# Interface chemistry of a minibinder for a biotin/lipoyl-containing protein

The binder covers a surface made of an exposed, methionine-rich loop and the neighbouring strands and loops of its target, a biotin/lipoyl-containing protein from Actinomycetes. This surface mixes hydrophobic side chains, charges and accessible backbone.

Target sequence: MARLAIRMPKMSMTMTEGEVSTWMVKVGDEVANGDVVCEVMTDKVDMEVESTVSGTLVEIVVESGTVAVGEPIGWVEGEDDGGGFGDLLTAPAATDAGPVADLPTEPEPAPQPDPQP

Starting sequence of the 63-residue binder: SFEAVRIAKEELSEEVYEFFLDIYYIYRETGEFNLARLSYKYNKEELGEEAEKFEKILELLGN

Backbone model:
């Protein structure tokens, strides 16, 4: 199981932050990708935020109030693409720049000096 | 991803390009391409005739 963020999306072309007004789910509820989780007020209109993740809602970071685009507003525990610790460790992935186009880190988890099993 | 930004500058109107840059920086900061895609989805109608081109350029970031 992984801890996944629901983050404030950019809901209008000029939005930099939105105001969370109402959650439509509560801690303990199951959410699915595409489910509406809260209502957000923007400069233009009120809009409904969809979850980008699936699992159980385990934390509401901002129950109401202003949140910048991209900041977490809630946390879900559930299915993920492969685990937060590894991703956290590779977030600075600079060492494994990997593909020429991006900065992922060397994948070889330690070509240990002593090679293999 | 650098190439996608360059193409966006050349092919999108100035206002749409600024929106693309905003999404690009959100993606770089969060690492969450699904957030970028969702952000596009919310704005697809406003993008109008540029929406299809925007989406193609956006997918270059995620590939």
């Amino acid at each position: 199981m992984a801890r996944l963020a629901i983050r404030m999306p950019k809901m209008s072309m000029t939005m930099t932050e939105g105001e969370v007004s109402t959650w439509m789910v509560k801690v303990g509820d199951e959410v699915a990708n595409g489910d509406v989780v809260c209502e957000v007020m923007t400069d233009k209109v009120d809009m409904e935020v969809e979850s980008t993740v699936s699992g159980t809602l385990v934390e509401i970071v901002v129950e109401s109030g202003t949140v910048a685009v991209g900041e977490p507003i809630g946390w879900v525990e559930g299915e993920d693409d492969g685990g937060g610790f590894g991703d956290l460790l590779t977030a600075p992935a600079a060492t494994d720049a990997g593909p020429v186009a991006d900065l992922p880190t060397e994948p070889e988890p330690a070509p240990q000096p002593d090679p293999q099993p | 991803s650098f190439e996608a930004v360059r193409i966006a500058k050349e092919e999108l109107s100035e206002e749409v390009y600024e929106f693309f840059l905003d999404i690009y920086y959100i993606y770089r900061e969060t690492g969450e391409f699904n957030l970028a895609r969702l952000s596009y989805k919310y704005n697809k109608e406003e993008l109008g005739e540029e929406a299809e081109k925007f989406e193609k350029i956006l997918e270059l970031l995620g590939n």

All structures and binding effects described here are computed, and none has been tested by experiment.

At the start, the binder's second helix lies against target Arg7, Lys10, Met13 and Val69. Its third helix follows the target loop from Pro9 to Met13 and reaches the strand from Met47 to Glu50. Each design mutates the parent sequence, meaning the best binder so far, and is compared with it.

## Design 1

With Y24A, L35F and S39N, the binder is predicted to bind better. In the third helix, Leu35 contacts target Arg7 and Pro9, and the larger Phe35 extends this to Met8 and Gly70. Asn39 keeps the serine's hydrogen bond to the target Lys10 backbone, while position 24 makes no stable contact. Binder Glu32 also gains a salt bridge to target Arg7, although Ile26 and Leu38 lose some packing. The benefit cannot be assigned to one mutation, and all three enter the parent sequence.

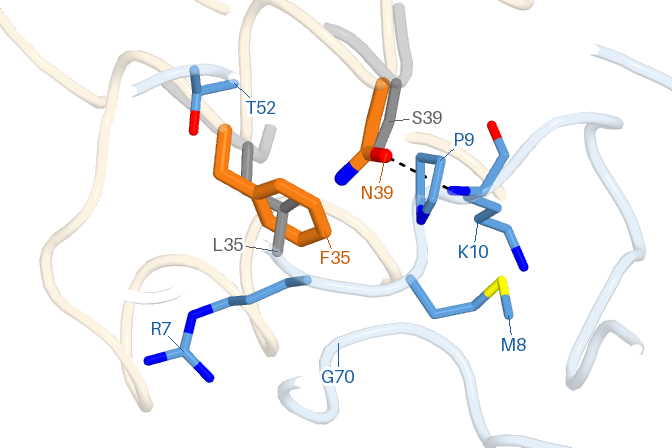
L35F and S39N near target Arg7, Met8, Pro9, Lys10 and Gly70, with old side chains gray, new ones orange and target residues blue. Here and below, any dashes link polar atoms that lie close in one sampled model; some don't hold up in repeat predictions, and the text doesn't count them.

## Design 2

The combination V16F, I26Y and L47I is predicted to bind far worse. In the parent, Val16 grazes target Met13, Leu47 rests against it, and Ile26 lightly touches target Val69 and Gly70. The variant cannot be placed reliably, so crowding by the new aromatic rings is only a possibility. The parent is kept.

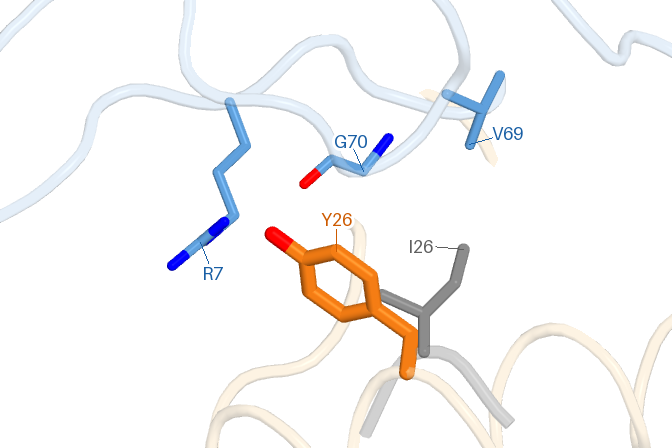
I26Y, overlaid on the parent pose, beside target Arg7, Val69 and Gly70.

## Design 3

A design carrying R28K, F35L and E46D is predicted to bind about as well as the parent, and is not adopted. In a shifted pose, Leu35 retains target Arg7 and Pro9 but gives up Met8 and Gly70. The shorter Asp46 only just reaches target Met13, and Lys28 brushes target Val100. The phenylalanine's extra reach therefore appears dispensable in this setting.

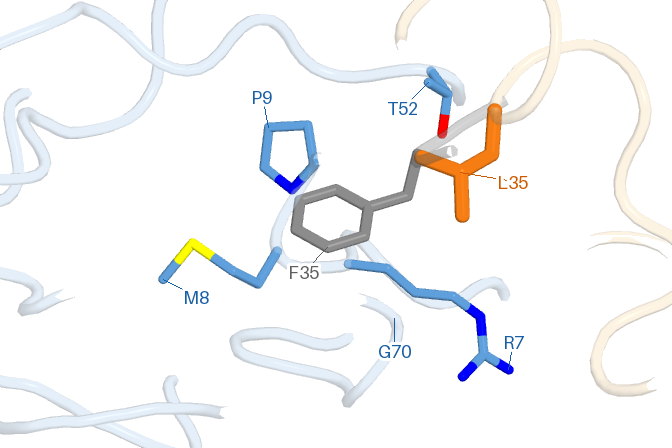
F35L among target Arg7, Met8, Pro9 and Gly70.

## Design 4

After F19N, Y42H and L47V, the design is predicted to bind far worse. Binder Tyr42 sets its ring against target Pro9, Met11 and Met47 and hydrogen-bonds to the backbone of Glu48 and Glu50. Histidine preserves the packing but loses these bonds, probably because it is shorter. Asn19 also loses target Lys10, and Val47 scarcely reaches Met13, so the penalty may be shared. None is retained.

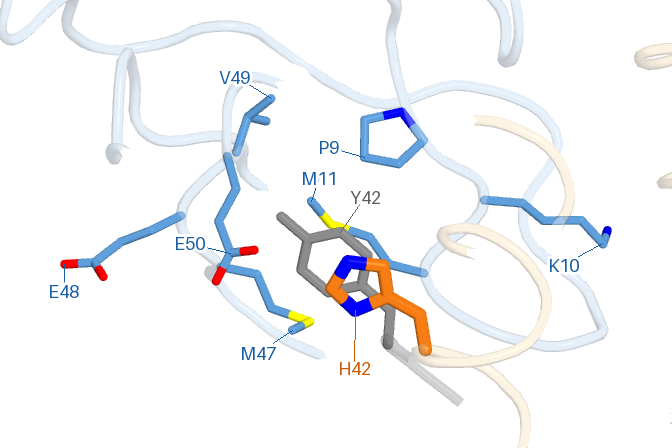
Y42H with target Pro9, Met11, Met47, Glu48 and Glu50.

## Design 5

E32Q, N39D and N43M give a binder that is predicted to bind far worse, and the parent stands. Parent Glu32 pairs with target Arg7, Asn39 bonds to the Lys10 backbone, and Asn43 bonds to the backbone of Lys10, Ser12 and Met13. No dependable model of the new complex emerges, but glutamine lacks the charge for a salt bridge, and methionine cannot reproduce an amide's hydrogen bonds.

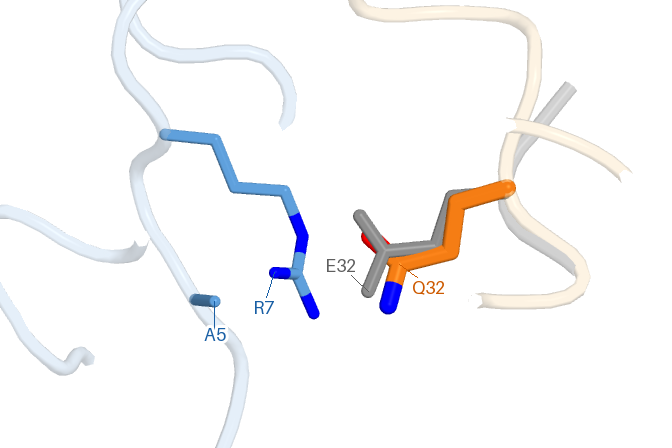
E32Q, overlaid on the parent pose, near target Ala5 and Arg7.

## Design 6

The K41Q and N43Q variant is predicted to bind far worse and is set aside. Its placement is uncertain. Neutralising binder Lys41 removes the charge that pairs with target Glu50. Gln43 keeps the amide of asparagine but adds a methylene, which may carry that group out of register with the target loop's backbone.

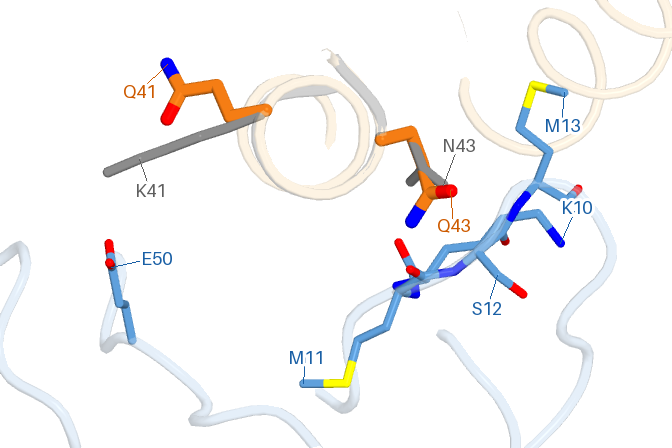
N43Q and K41Q, overlaid on the parent pose, with target Lys10 to Met13 and Glu50.

## Design 7

Carrying E32D, L38F and Y42M, the binder is predicted to bind far worse. Of the tyrosine's target partners, Met42 keeps only Pro9, and the shorter Asp32 no longer holds target Arg7. The pose shifts, and the salt bridge from binder Lys41 to target Glu50 is lost. Phe38 adds target Pro9 to its contact with Thr52, apparently too little compensation. The parent is unchanged.

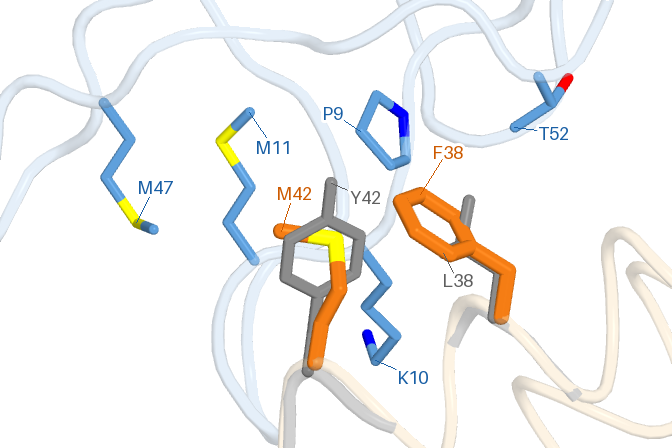
Y42M and L38F near target Pro9, Met11, Met47 and Thr52, with the parent overlaid on the new pose.

## Design 8

With Y42F and E46F, the design is predicted to bind far worse and is rejected. Phe42 lacks the hydroxyl through which tyrosine bonds to the target strand, while Phe46 puts a bulky ring where glutamate touches target Met13. The missing hydroxyl is a plausible cause, but the second mutation and an unreliable model leave this open.

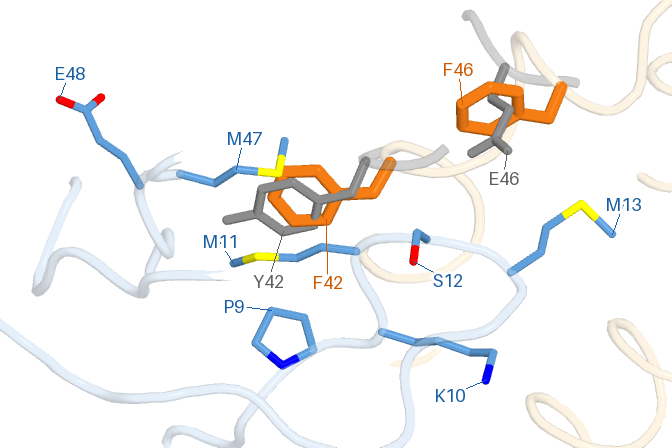
Y42F and E46F with target Pro9, Met11, Met13, Met47 and Glu48.

## Design 9

E32Y together with L47I yields a design predicted to bind far worse. Tyr32, in the loop between the binder's second and third helices, has no lasting target contact, and the pose moves. Since Ile47 still meets target Met13, loss of the salt bridge to Arg7 seems the likelier cause, although a β-branched residue could also disturb the third helix. Neither mutation is kept.

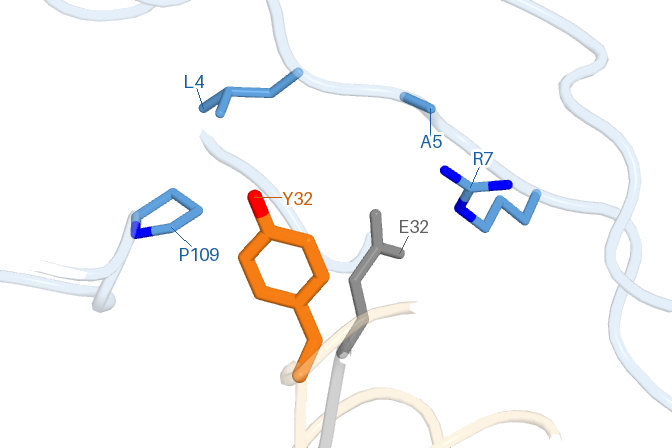
E32Y near target Leu4, Ala5, Arg7 and Pro109.

## Design 10

The R28E and G62P variant is predicted to bind better and becomes the parent sequence. Neither position touches the target steadily before or after mutation, so the contacts do not explain the gain. Glu28 reverses a charge on the second helix, and Pro62 restricts the backbone near the C-terminus; either might act indirectly.

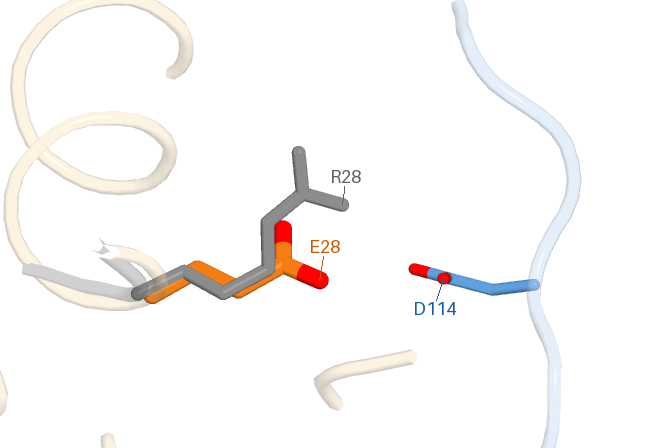
R28E and target Asp114, with the previous parent overlaid on the new pose.

## Design 11

After Y25D, I26L and F33Y, the binder is predicted to bind better, and all three are carried forward. Leu26 in the second helix keeps the isoleucine's contact with target Val69 but not Gly70, while positions 25 and 33 stay outside the interface. Binder Asn43 loses its bond to target Ser12, and Leu47 loosens against Met13. These contacts do not account for the improvement, which might instead reflect leucine's preference for helices or other effects on the binder's fold.

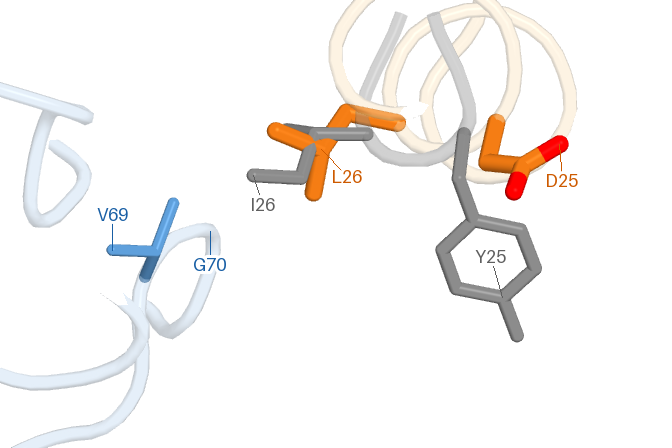
I26L and Y25D with target Val69 and Gly70.

## Design 12

A binder bearing F35S, N43Q and E46D is predicted to bind far worse and is dropped. Its position on the target is unresolved. Serine is too small to replace the ring lying across target Arg7, Met8, Pro9 and Gly70, and Gln43 may again misplace the amide. Asp46, near target Met13, is a weaker suspect because Design 3 tolerates it.

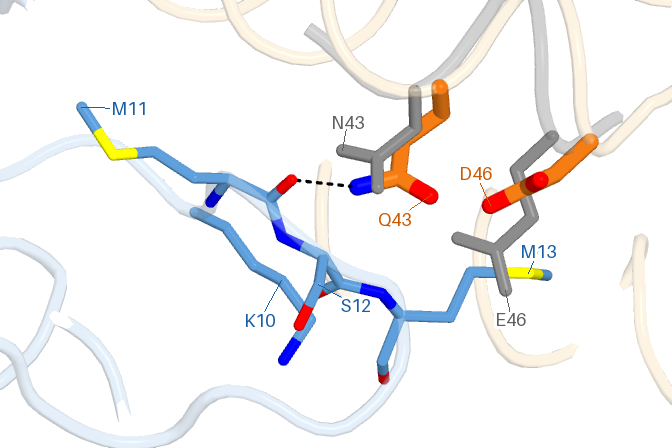
N43Q and E46D beside target Lys10, Met11, Ser12 and Met13.

## Design 13

The combination V16F, E32I and Y42R is predicted to bind far worse. Arg42 still reaches target Pro9 and the Glu48 backbone but loses Met11, Met47 and the bond to Glu50, suggesting that a flexible polar chain replaces the phenol poorly. Ile32 touches target Arg7 without pairing with its charge, and binder Leu38 and Lys41 lose their partners. Phe16 gains firmer contact with target Met13, but the parent remains preferred.

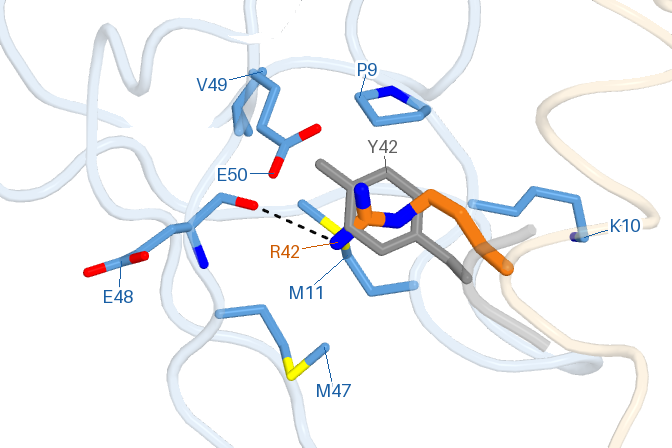
Y42R among target Pro9, Met11, Met47, Glu48 and Glu50.

## Design 14

With F19M and N43H, the binder is predicted to bind far worse, leaving the parent in place. Parent Phe19 and Asn43 both engage target Lys10 and Met13, the first through packing and the second through backbone hydrogen bonds. A flexible methionine and a bulkier imidazole may fit this loop less well, though no trustworthy pose shows how.

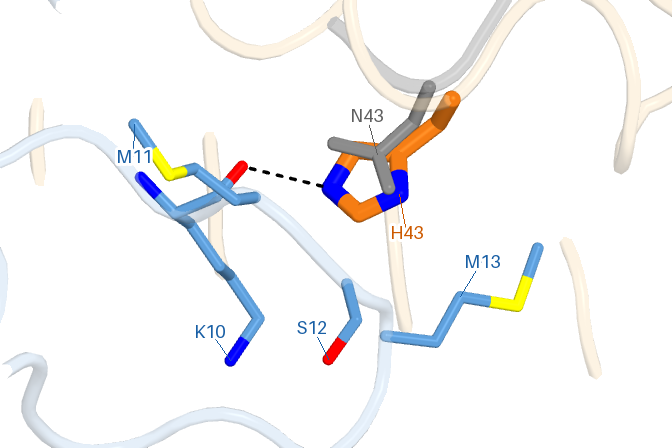
N43H beside target Lys10, Met11, Ser12 and Met13.

## Design 15

E32N and N43D produce a design that is predicted to bind far worse and is not retained. With its binding mode undefined, the explanation rests on chemistry. Asp43 matches asparagine in size, but its carboxylate cannot donate a hydrogen bond to the target backbone. Asn32 meanwhile lacks the charge that complements target Arg7.

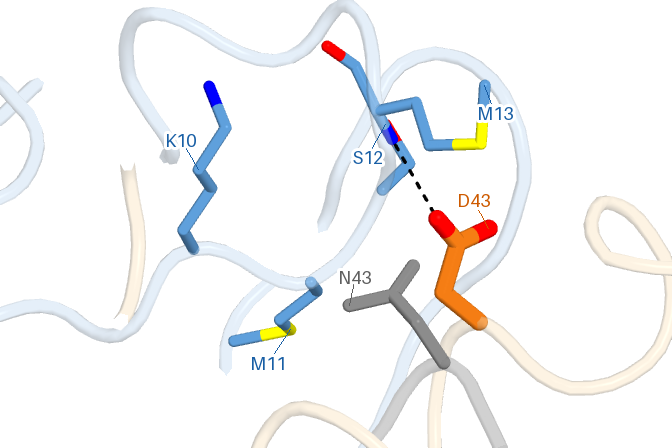
N43D with the target loop from Lys10 to Met13.

## Design 16

The E32D and Y42Q variant is predicted to bind far worse. Gln42 contacts only target Met11 and makes none of the tyrosine's bonds to the strand. Asp32 keeps its charge yet merely skims target Ala5 and Arg7, which suggests that length matters too. New hydrogen bonds from binder Asn43 and Glu46 to the backbone of target Ser12 and Met13, respectively, do not rescue the design, and the parent is kept.

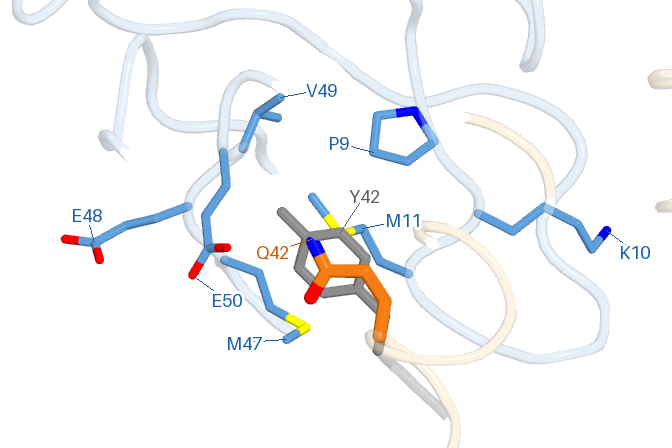
Y42Q near target Pro9, Met11, Met47, Glu48 and Glu50.

## Design 17

Carrying G31V and K41Q, the design is predicted to bind worse and is not adopted. Gln41 loses the salt bridge to target Glu50, although binder Leu47 regains contact with Met13. Position 31 has no stable target partner in either form, but valine may strain a loop suited to glycine, so the lost charge need not be the whole cause.

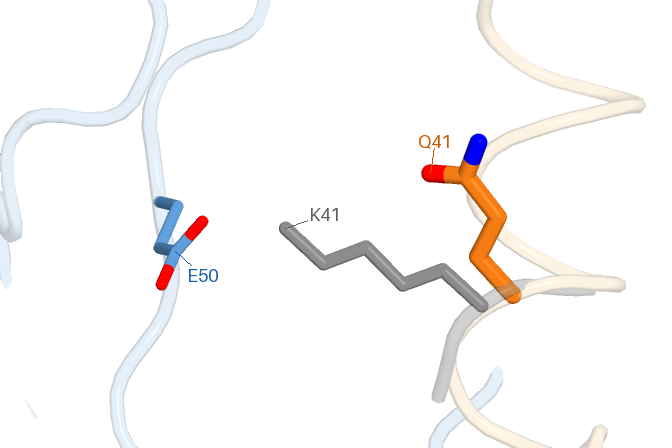
K41Q and target Glu50.

## Design 18

After F19L, T30Y and E46V, the binder is predicted to bind far worse, and the parent stands. Leu19 and Val46 shrink side chains that contact target Met13, while Tyr30 introduces a large ring where threonine meets target Arg7. Lost packing and crowding are both possible, but the modelled complex is too uncertain to distinguish them.

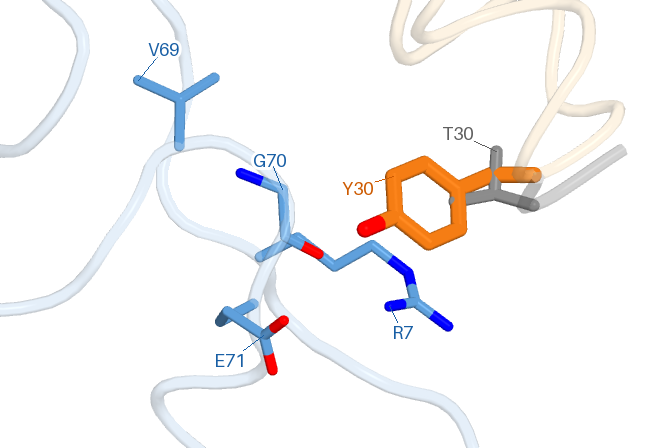
T30Y near target Arg7, Val69, Gly70 and Glu71.

## Design 19

A design with G31S, L38V and L47Y is predicted to bind far worse and is discarded. Val38 may fall short of target Thr52, which leucine contacts; Tyr47 adds bulk beside target Met13; and Ser31 replaces the binder's loop glycine. Without a reliable placement, these explanations remain tentative.

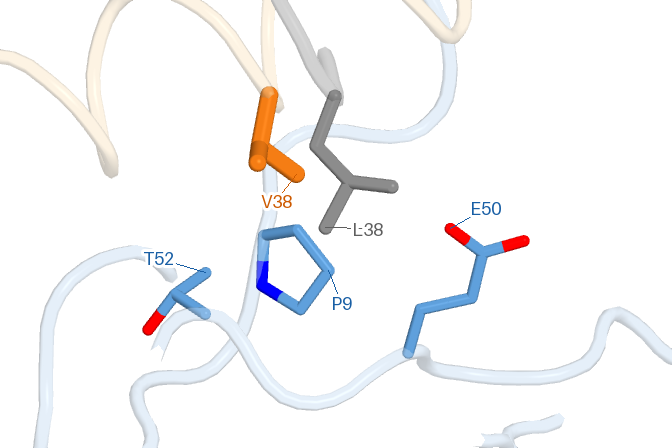
L38V with target Pro9, Glu50 and Thr52.

## The resulting binder and the target's preferences

Design 11 is the best overall and is predicted to bind far better than the starting sequence, with a confidently modelled interface. It carries Y24A, Y25D, I26L, R28E, F33Y, L35F, S39N and G62P.

Final sequence: SFEAVRIAKEELSEEVYEFFLDIADLYEETGEYNFARLNYKYNKEELGEEAEKFEKILELLPN

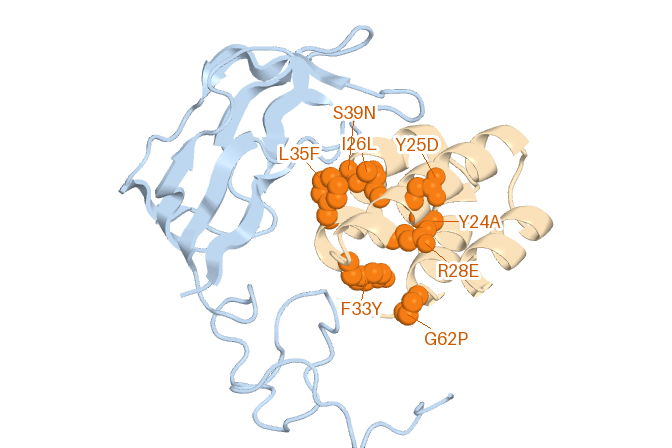
The final complex, with the target pale blue, the binder pale orange and side chains that differ from the start as orange spheres.

The predictions favor a binder that hydrogen-bonds to the target's exposed backbone from its third helix, although each positional preference is inferred from mutations made in combination. Binder Tyr42 supplies both a ring for target Pro9, Met11 and Met47 and a hydroxyl for the backbone of Glu48 and Glu50. Binder Asn43 presents a short amide to the backbone of target Lys10 and Met13, supported by a small polar residue at position 39. Every design that replaces Tyr42 or Asn43, even conservatively, is predicted to bind far worse.

Around this centre, the models favor hydrophobic binder residues: Phe19 against target Lys10 and Met13, Leu26 against Val69, Leu38 against Thr52, and phenylalanine or leucine at position 35 over Arg7 and Pro9. Complementary charges complete the site, with binder Asp22, Glu32 and Lys41 pairing with target Lys10, Arg7 and Glu50, respectively. The predictions argue against shortening or neutralising Glu32, neutralising Lys41, replacing Gly31, or trading backbone hydrogen bonds for hydrophobic contact alone.